# Mutating an antibody Fv against a winged helix-turn-helix protein

Target, a winged helix-turn-helix domain-containing protein from Bacteroidota: MLKEKAGVIAGNIWNALNETEGMTAKQLKKATKLVDKDLFLGLGWLLREDKVSAEEVEGELFIKLI

Starting Fv: VH: QVQLVQSGAEVKKPGSSVKVSCKASGGIFLVYTISWVRQAPGQGLEWMGWIKIIEDTANYAQKFQGRVIITADESSNTAYMELNSLKSEDTAVYYCAKESRKYRDGSRRSSIRAFAIWGQGTMVTVSS VL: DIVLTQTPLSLPVSLGDQASISCRSSQSLVDSNGNTYLHWYLQKPGQSPKLLIYKVSNRASGVPDRFSGSGSGTDFTLKISRVEAEDLGVYFCSQTIDPPPYTFGAGTKLELK

Computed backbone of the complex, before any changes:
Amino acid sequence: MLKEKAGVIAGNIWNALNETEGMTAKQLKKATKLVDKDLFLGLGWLLREDKVSAEEVEGELFIKLI
Amino acid sequence: QVQLVQSGAEVKKPGSSVKVSCKASGGIFLVYTISWVRQAPGQGLEWMGWIKIIEDTANYAQKFQGRVIITADESSNTAYMELNSLKSEDTAVYYCAKESRKYRDGSRRSSIRAFAIWGQGTMVTVSS
Amino acid sequence: DIVLTQTPLSLPVSLGDQASISCRSSQSLVDSNGNTYLHWYLQKPGQSPKLLIYKVSNRASGVPDRFSGSGSGTDFTLKISRVEAEDLGVYFCSQTIDPPPYTFGAGTKLELK
Repeated sequence: MLKEKAGVIAGNIWNALNETEGMTAKQLKKATKLVDKDLFLGLGWLLREDKVSAEEVEGELFIKLI
Repeated sequence: QVQLVQSGAEVKKPGSSVKVSCKASGGIFLVYTISWVRQAPGQGLEWMGWIKIIEDTANYAQKFQGRVIITADESSNTAYMELNSLKSEDTAVYYCAKESRKYRDGSRRSSIRAFAIWGQGTMVTVSS
Repeated sequence: DIVLTQTPLSLPVSLGDQASISCRSSQSLVDSNGNTYLHWYLQKPGQSPKLLIYKVSNRASGVPDRFSGSGSGTDFTLKISRVEAEDLGVYFCSQTIDPPPYTFGAGTKLELK
């Protein structure tokens, strides 16, 4: 149930990131229409699988595919 | 799959403006980069500019700087190209095209940057 | 602006012939990551351009293997091993290296003798 949801969310995030060279968490949230808890649930999945990098740039979290 | 559908043909007088629409379906419009490319009758292809929709930023070829405005409307999944102060040499078919996505493969990442998806084109005729 | 020079501008063929189209760039199309942003499109009469080859030698989805691309730096070639009727039209090379503008070659018309 939650694991399936997390997988679907991770897929949506991946598809959004695959259109760009990366984006801020705010932009990613806007593109995926996710609330904070779901966004970070999906990001956690992608981070665990080494599919994304996330780094803080000038106080903003920037995410991109690796 | 992603599709781009453009507005219909237009006939315009010199000095007027035209605004061509490009409606996207089948993906996440907000993260697209949409380019506009034109082709005068019997001529080659000419890139006019792009919009990166998530950033709400546009870049224009210098030839069109000051005459072209490229915008996007998130609520309708539609990009627009407006060309002002029309002249007879602006008679052309105008295409919108989506830049192909960055694709990750077994080498971790690869960038494509080609125009894989094109609208059907919009003929704009400028005559007096 | 990067100038792409295509030769020939017109290429008369018979069906079954091999065809070869050249594209020369006024400057290198290799970015700092080693990617070469030279692409090939086919435009059939009355249609939008269609992507054939991206980044020199990669066939787009659904493109037959009789199409191949090669080259490096500033000199590039598109080859068709056995021309079929569906291959007739105008071929454009294109570059998308940053910074813009992005540019196209003038086109090569592949037509029957």

The starting site was largely helical. Heavy-chain CDR-H1 lay against target A16, E19, K30 and A31, CDR-H2 reached Q27, and CDR-H3 met N18 and E19. Heavy-chain E74 and K98 formed salt bridges with target K30 and E19, respectively. Numbering is sequential along each chain.

All structures were models, and their effects on binding were computed, not measured. Each variant was built on and compared with the template, the best design so far.

## 1. Heavy-chain L30W

L30W was predicted to be very harmful. The CDR-H1 leucine had rested against target K30 and A31, whereas the variant could not be placed reliably. Tryptophan's broad double ring may have fitted poorly there.

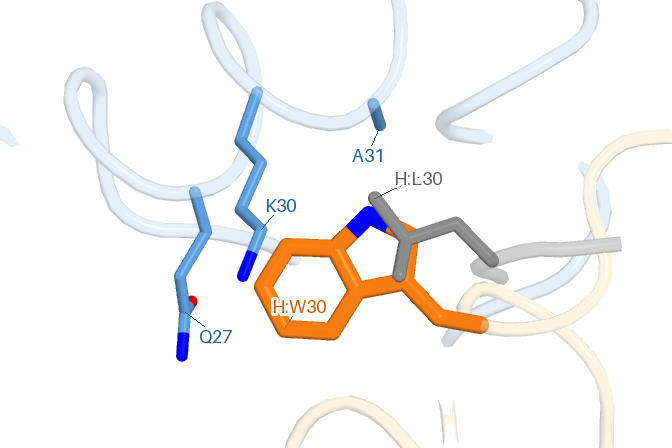
Heavy-chain L30W near target Q27, K30 and A31, with the old side chain gray, the new one orange and target residues blue. These views use one predicted model apiece and draw its polar contacts as dashes; some don't hold up in repeat predictions, and the text doesn't count them.

## 2. Heavy-chain I28A+Y32N

I28A+Y32N was predicted to be harmful. In CDR-H1, I28 had touched target A16, and Y32 had touched target E19. The variant's binding mode was uncertain. Shrinking both side chains probably removed useful packing, but their effects could not be separated.

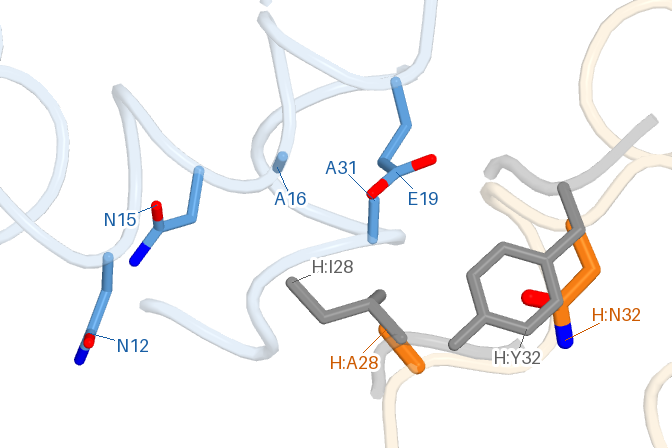
Heavy-chain I28A+Y32N near target A16 and E19.

## 3. Heavy-chain V31I

The prediction for V31I was strongly harmful. This CDR-H1 valine had sat against target E19, and isoleucine gave no dependable model of the complex. So large a cost for one extra carbon suggested a tight space.

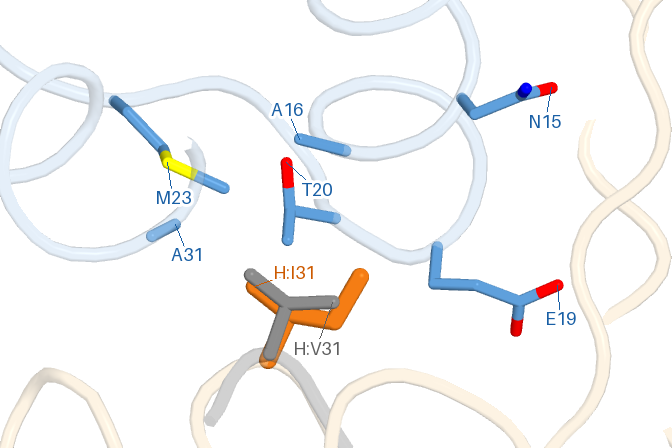
Heavy-chain V31I near target A16, E19, T20 and M23.

## 4. Heavy-chain L30T

L30T was predicted to be harmless, with no clear gain, so the template stayed. Threonine kept leucine's contacts with target K30 and A31, and heavy-chain I28 picked up target N15. A smaller, more polar side chain apparently sufficed.

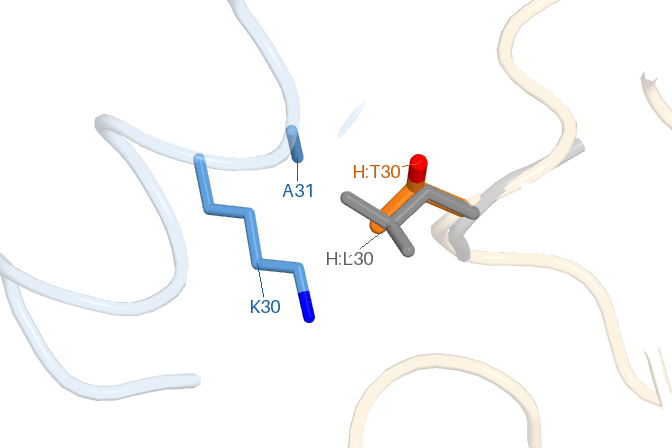
Heavy-chain L30T beside target K30 and A31.

## 5. Heavy-chain I28L

I28L came out neutral in the prediction and was not kept. Leucine met target A16 as isoleucine had, suggesting that either branching pattern could cover alanine's methyl group.

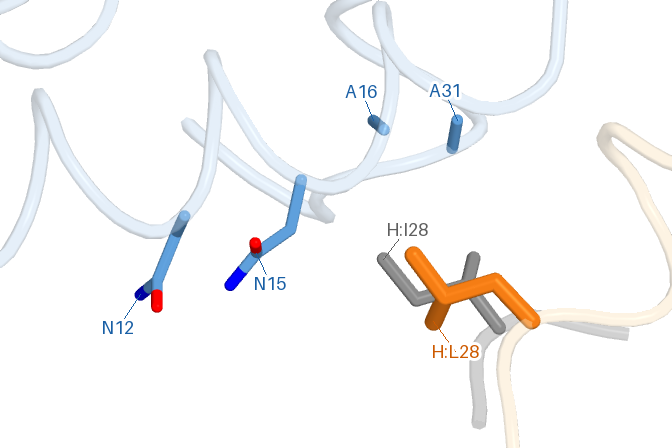
Heavy-chain I28L near target N15, A16 and A31.

## 6. Heavy-chain R109K

R109K was predicted to be harmless but no improvement. The CDR-H3 arginine had been near target K64, another positive charge, while lysine made no lasting contact. Any repulsion relieved was probably minor.

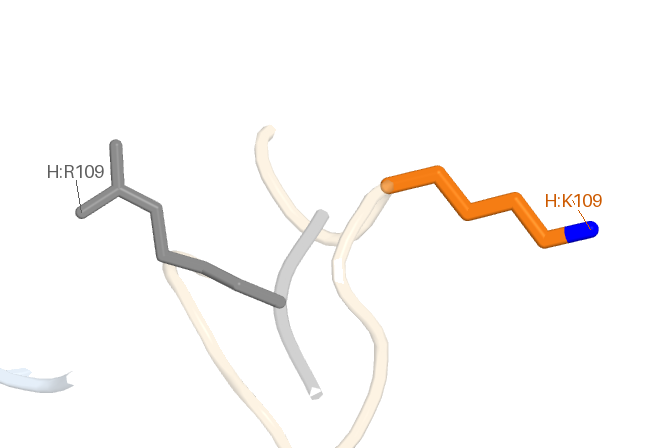
Heavy-chain R109K, with the old binder laid onto the new pose and no target residue close enough to draw.

## 7. Heavy-chain S111Q

S111Q made no real predicted difference. The CDR-H3 serine had only grazed target E21. The longer glutamine settled against it, and heavy-chain V31 gained target T20, but these added contacts did not earn the mutation a place in the template.

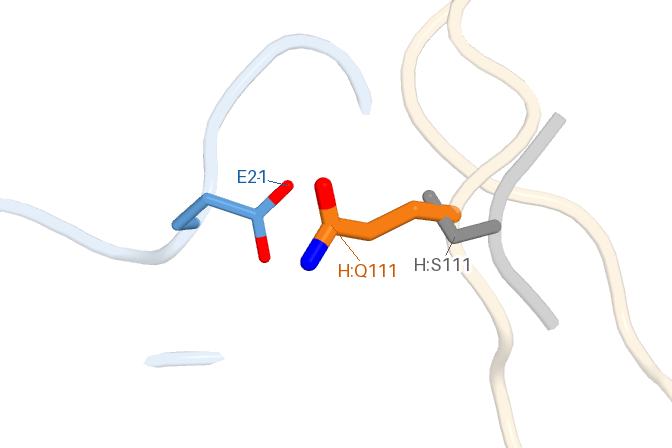
Heavy-chain S111Q beside target E21.

## 8. Heavy-chain R108V

Also predicted to be harmless was R108V, which was not retained. Neither side chain engaged the target consistently from this CDR-H3 position, which may be why the charge was dispensable.

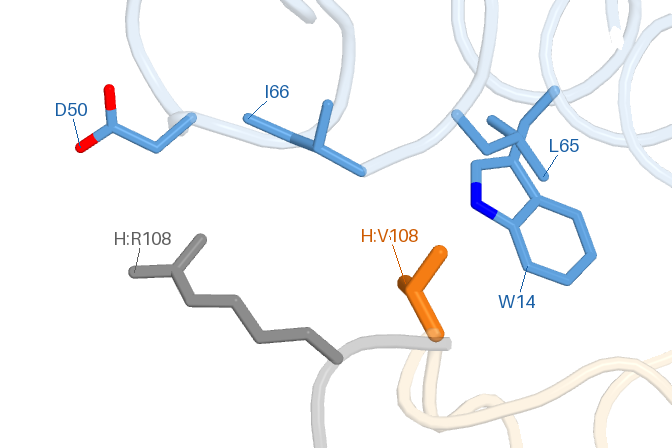
Heavy-chain R108V near target W14, D50, L65 and I66.

## 9. Heavy-chain R104F

R104F was predicted to be helpful and entered the template. The CDR-H3 arginine had brushed target W14 and N18, while phenylalanine brushed K51. Heavy-chain V31 also gained target M23. Removing a positive charge near a target lysine may have helped, but such faint contacts did not explain the gain well.

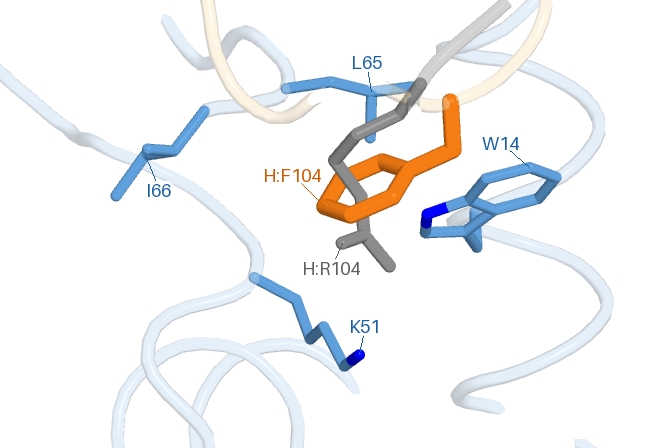
Heavy-chain R104F near target W14, K51, L65 and I66.

## 10. Heavy-chain S100K+K102S

On the new template, S100K+K102S was predicted to be harmful. In CDR-H3, position 100 had no stable target contact before or after. K102 had packed against target N18 and shared a backbone-to-backbone hydrogen bond with it, whereas serine hardly reached it. A new salt bridge from heavy-chain R113 to target E21 did not rescue the pair.

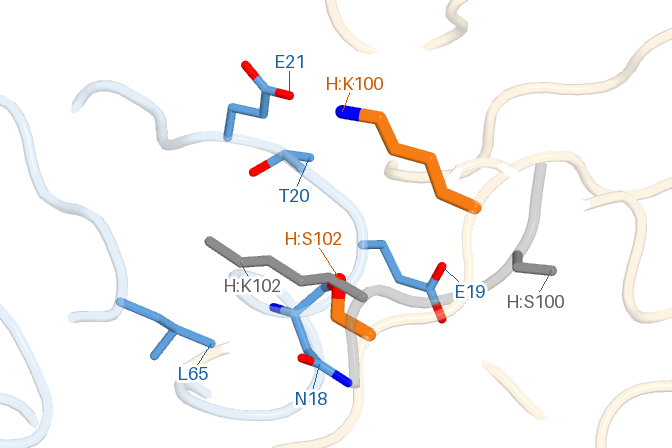
Heavy-chain S100K+K102S near target N18, E19, T20 and E21.

## 11. Heavy-chain K102S

K102S alone was predicted to be harmful. Serine kept the backbone hydrogen bond to target N18 but lost the packing, while heavy-chain R109 gained a hydrogen bond to the target T20 backbone. Lysine's long side chain therefore seemed to contribute something the backbone could not.

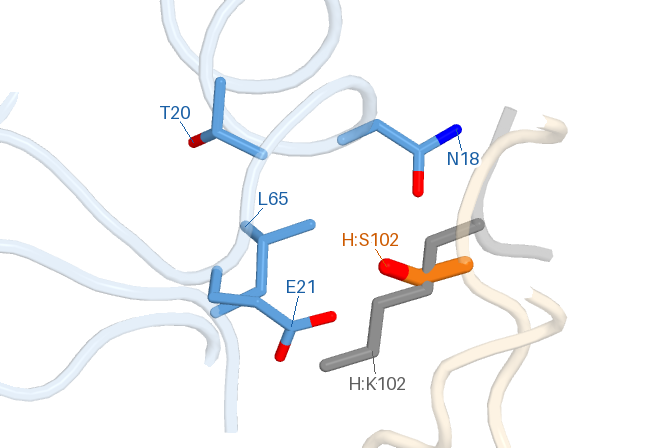
Heavy-chain K102S near target N18, T20 and E21.

## 12. Heavy-chain R101K+R108Y

R101K+R108Y had a harmful predicted effect. In CDR-H3, R101 had contacted target E19, and lysine spread across N18, E19 and T20. Position 108 remained without a regular partner. The contacts did not account for the loss, and neither mutation was isolated.

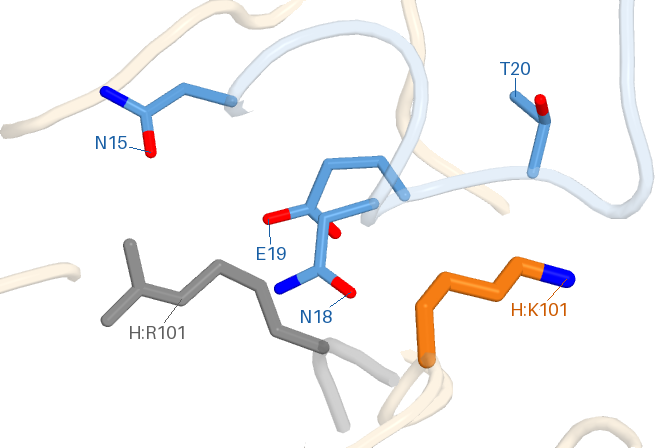
Heavy-chain R101K near target N18, E19 and T20.

## 13. Heavy-chain E55D+S100K

E55D+S100K was predicted to be severely harmful. Either acid at CDR-H2 position 55 only skimmed target Q27, and position 100 still had no firm contact. Elsewhere, heavy-chain I28 lost target A31, and V31 lost target A16 and M23, suggesting that CDR-H1 had been unseated indirectly.

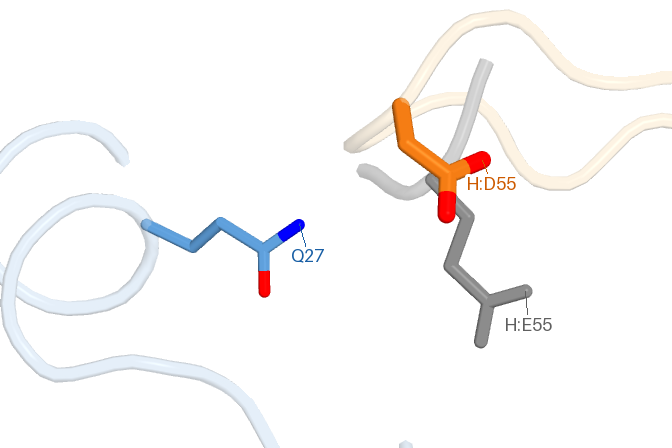
Heavy-chain E55D beside target Q27.

## 14. Heavy-chain S100K

By itself, S100K was predicted to be harmful. Neither serine nor lysine held a target contact, so the cause was unclear; the longer, charged residue may have disturbed CDR-H3. The loss was smaller than in variant 13, suggesting that E55D had added to the harm there.

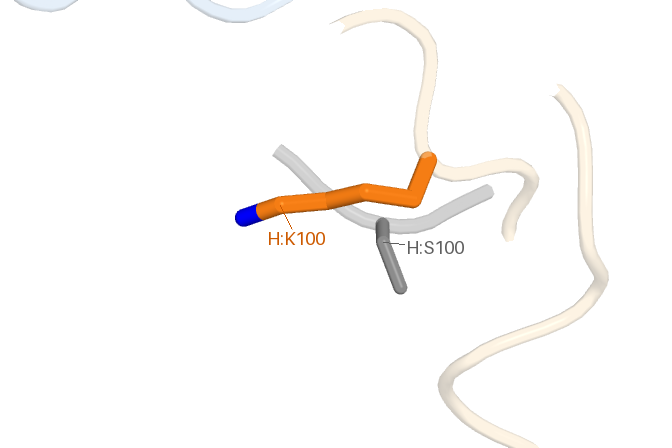
Heavy-chain S100K, with no target residue close enough to draw.

## 15. Heavy-chain L30Y+G106V

L30Y+G106V was predicted to be helpful, and both mutations joined R104F in the template. Tyrosine kept leucine's contacts with target K30 and A31 and extended to Q27. Its single ring and polar tip may have suited this patch better than tryptophan had. In CDR-H3, G106 had lacked a stable contact, while valine packed against target W14 and K51, plausibly covering the tryptophan ring and lysine's hydrocarbon stem.

Heavy-chain I54 gained target M23, and K102 gained target E21. Against this, heavy-chain V31 lost target A16 and M23, R101 lost target E19, and R109 approached the like-charged target K51. Neither mutation could be credited alone.

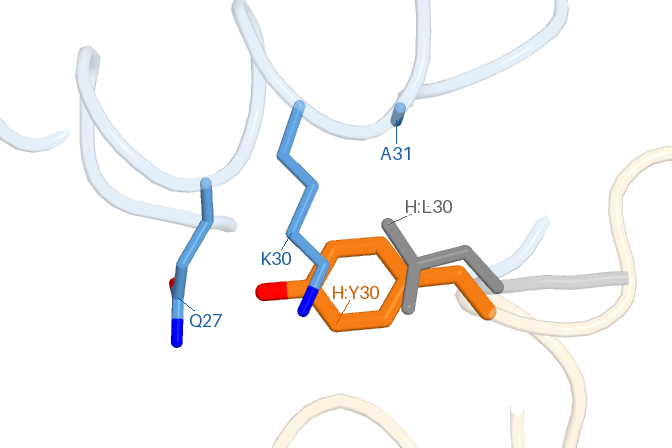
Heavy-chain L30Y beside target Q27, K30 and A31.

## 16. Heavy-chain K102S+F104K

For K102S+F104K, the prediction was harmful. K102 had packed against target N18 and E21, with a backbone hydrogen bond to the former and a salt bridge to the latter. Serine kept only a faint touch on N18. Position 104 had no persistent contact either way, and heavy-chain V106 lost target W14. Heavy-chain R101 took over bonds to target N18 and E21, apparently without compensating.

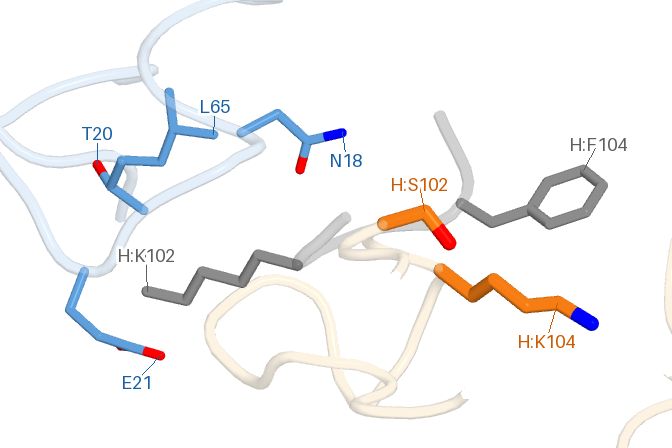
Heavy-chain K102S+F104K near target N18, T20, E21 and L65.

## 17. Heavy-chain S100K+F104K

S100K+F104K was predicted to be harmful. Position 100 again stayed unengaged, while K104 reached target W14, which phenylalanine had not held. Heavy-chain R101 regained target E19, but K102 lost its packing on target E21, and Y103 lost target W14 and a backbone hydrogen bond to N18. Since S100K had already been harmful alone, the share due to F104K was unknown.

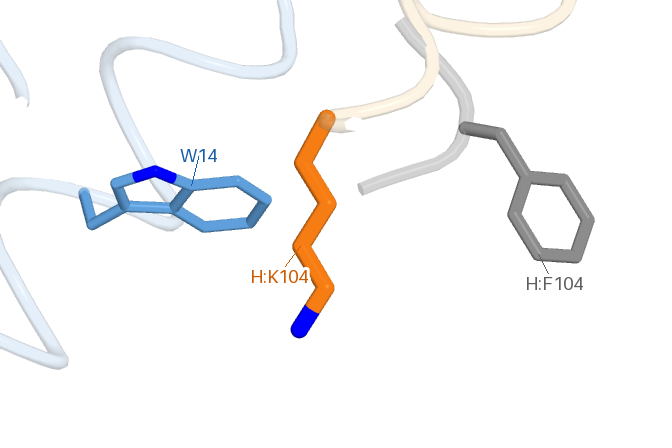
Heavy-chain F104K beside target W14, with the old binder laid onto the new pose.

## 18. Heavy-chain I28K

I28K was predicted to be highly harmful. Isoleucine had covered target A16 and A31, and lysine left the complex without a reliable arrangement. A charge was probably ill suited to these nonpolar alanines, consistent with the earlier tolerance of leucine.

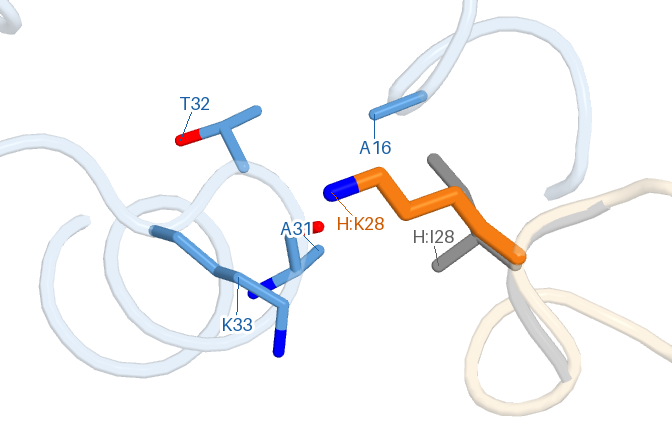
Heavy-chain I28K near target A16, A31, T32 and K33, with the variant laid onto the earlier design's pose.

## The best design and what the target favored

Variant 15, carrying heavy-chain L30Y+R104F+G106V, was the best overall. It was predicted to bind far better than the starting Fv, with moderate confidence in its interface.

Final Fv: VH: QVQLVQSGAEVKKPGSSVKVSCKASGGIFYVYTISWVRQAPGQGLEWMGWIKIIEDTANYAQKFQGRVIITADESSNTAYMELNSLKSEDTAVYYCAKESRKYFDVSRRSSIRAFAIWGQGTMVTVSS VL: DIVLTQTPLSLPVSLGDQASISCRSSQSLVDSNGNTYLHWYLQKPGQSPKLLIYKVSNRASGVPDRFSGSGSGTDFTLKISRVEAEDLGVYFCSQTIDPPPYTFGAGTKLELK

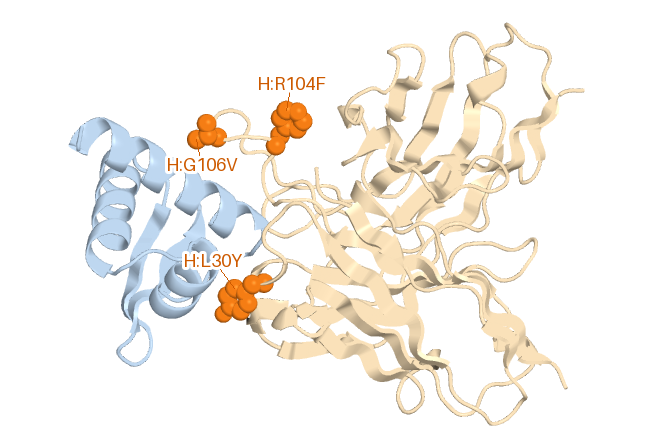
The final complex, with the target pale blue, the binder pale orange and side chains that differ from the start as orange spheres.

The modelled interface rested on the heavy chain, with no light-chain contacts identified. In CDR-H1, the predictions favored a branched hydrophobe at 28 over target A16 and A31, and compact V31 with Y32 against target E19. Position 30 accepted leucine or threonine, and held tyrosine across target Q27, K30 and A31 in the best design. Heavy-chain I54 covered target M23 and Q27, while E74 and K98 supplied opposite charges to target K30 and E19.

In CDR-H3, the predictions favored long, positive K102 by target N18 and E21, small S100, and phenylalanine over arginine at 104. Aromatic Y103 lay against target W14, L65 and I66, with nonpolar V106 against W14 and K51, though neither was tested alone.

The predictions argued against heavy-chain lysine at 28 or 100, tryptophan at 30, isoleucine at 31 and serine at 102, and against shrinking 28 and 32 together.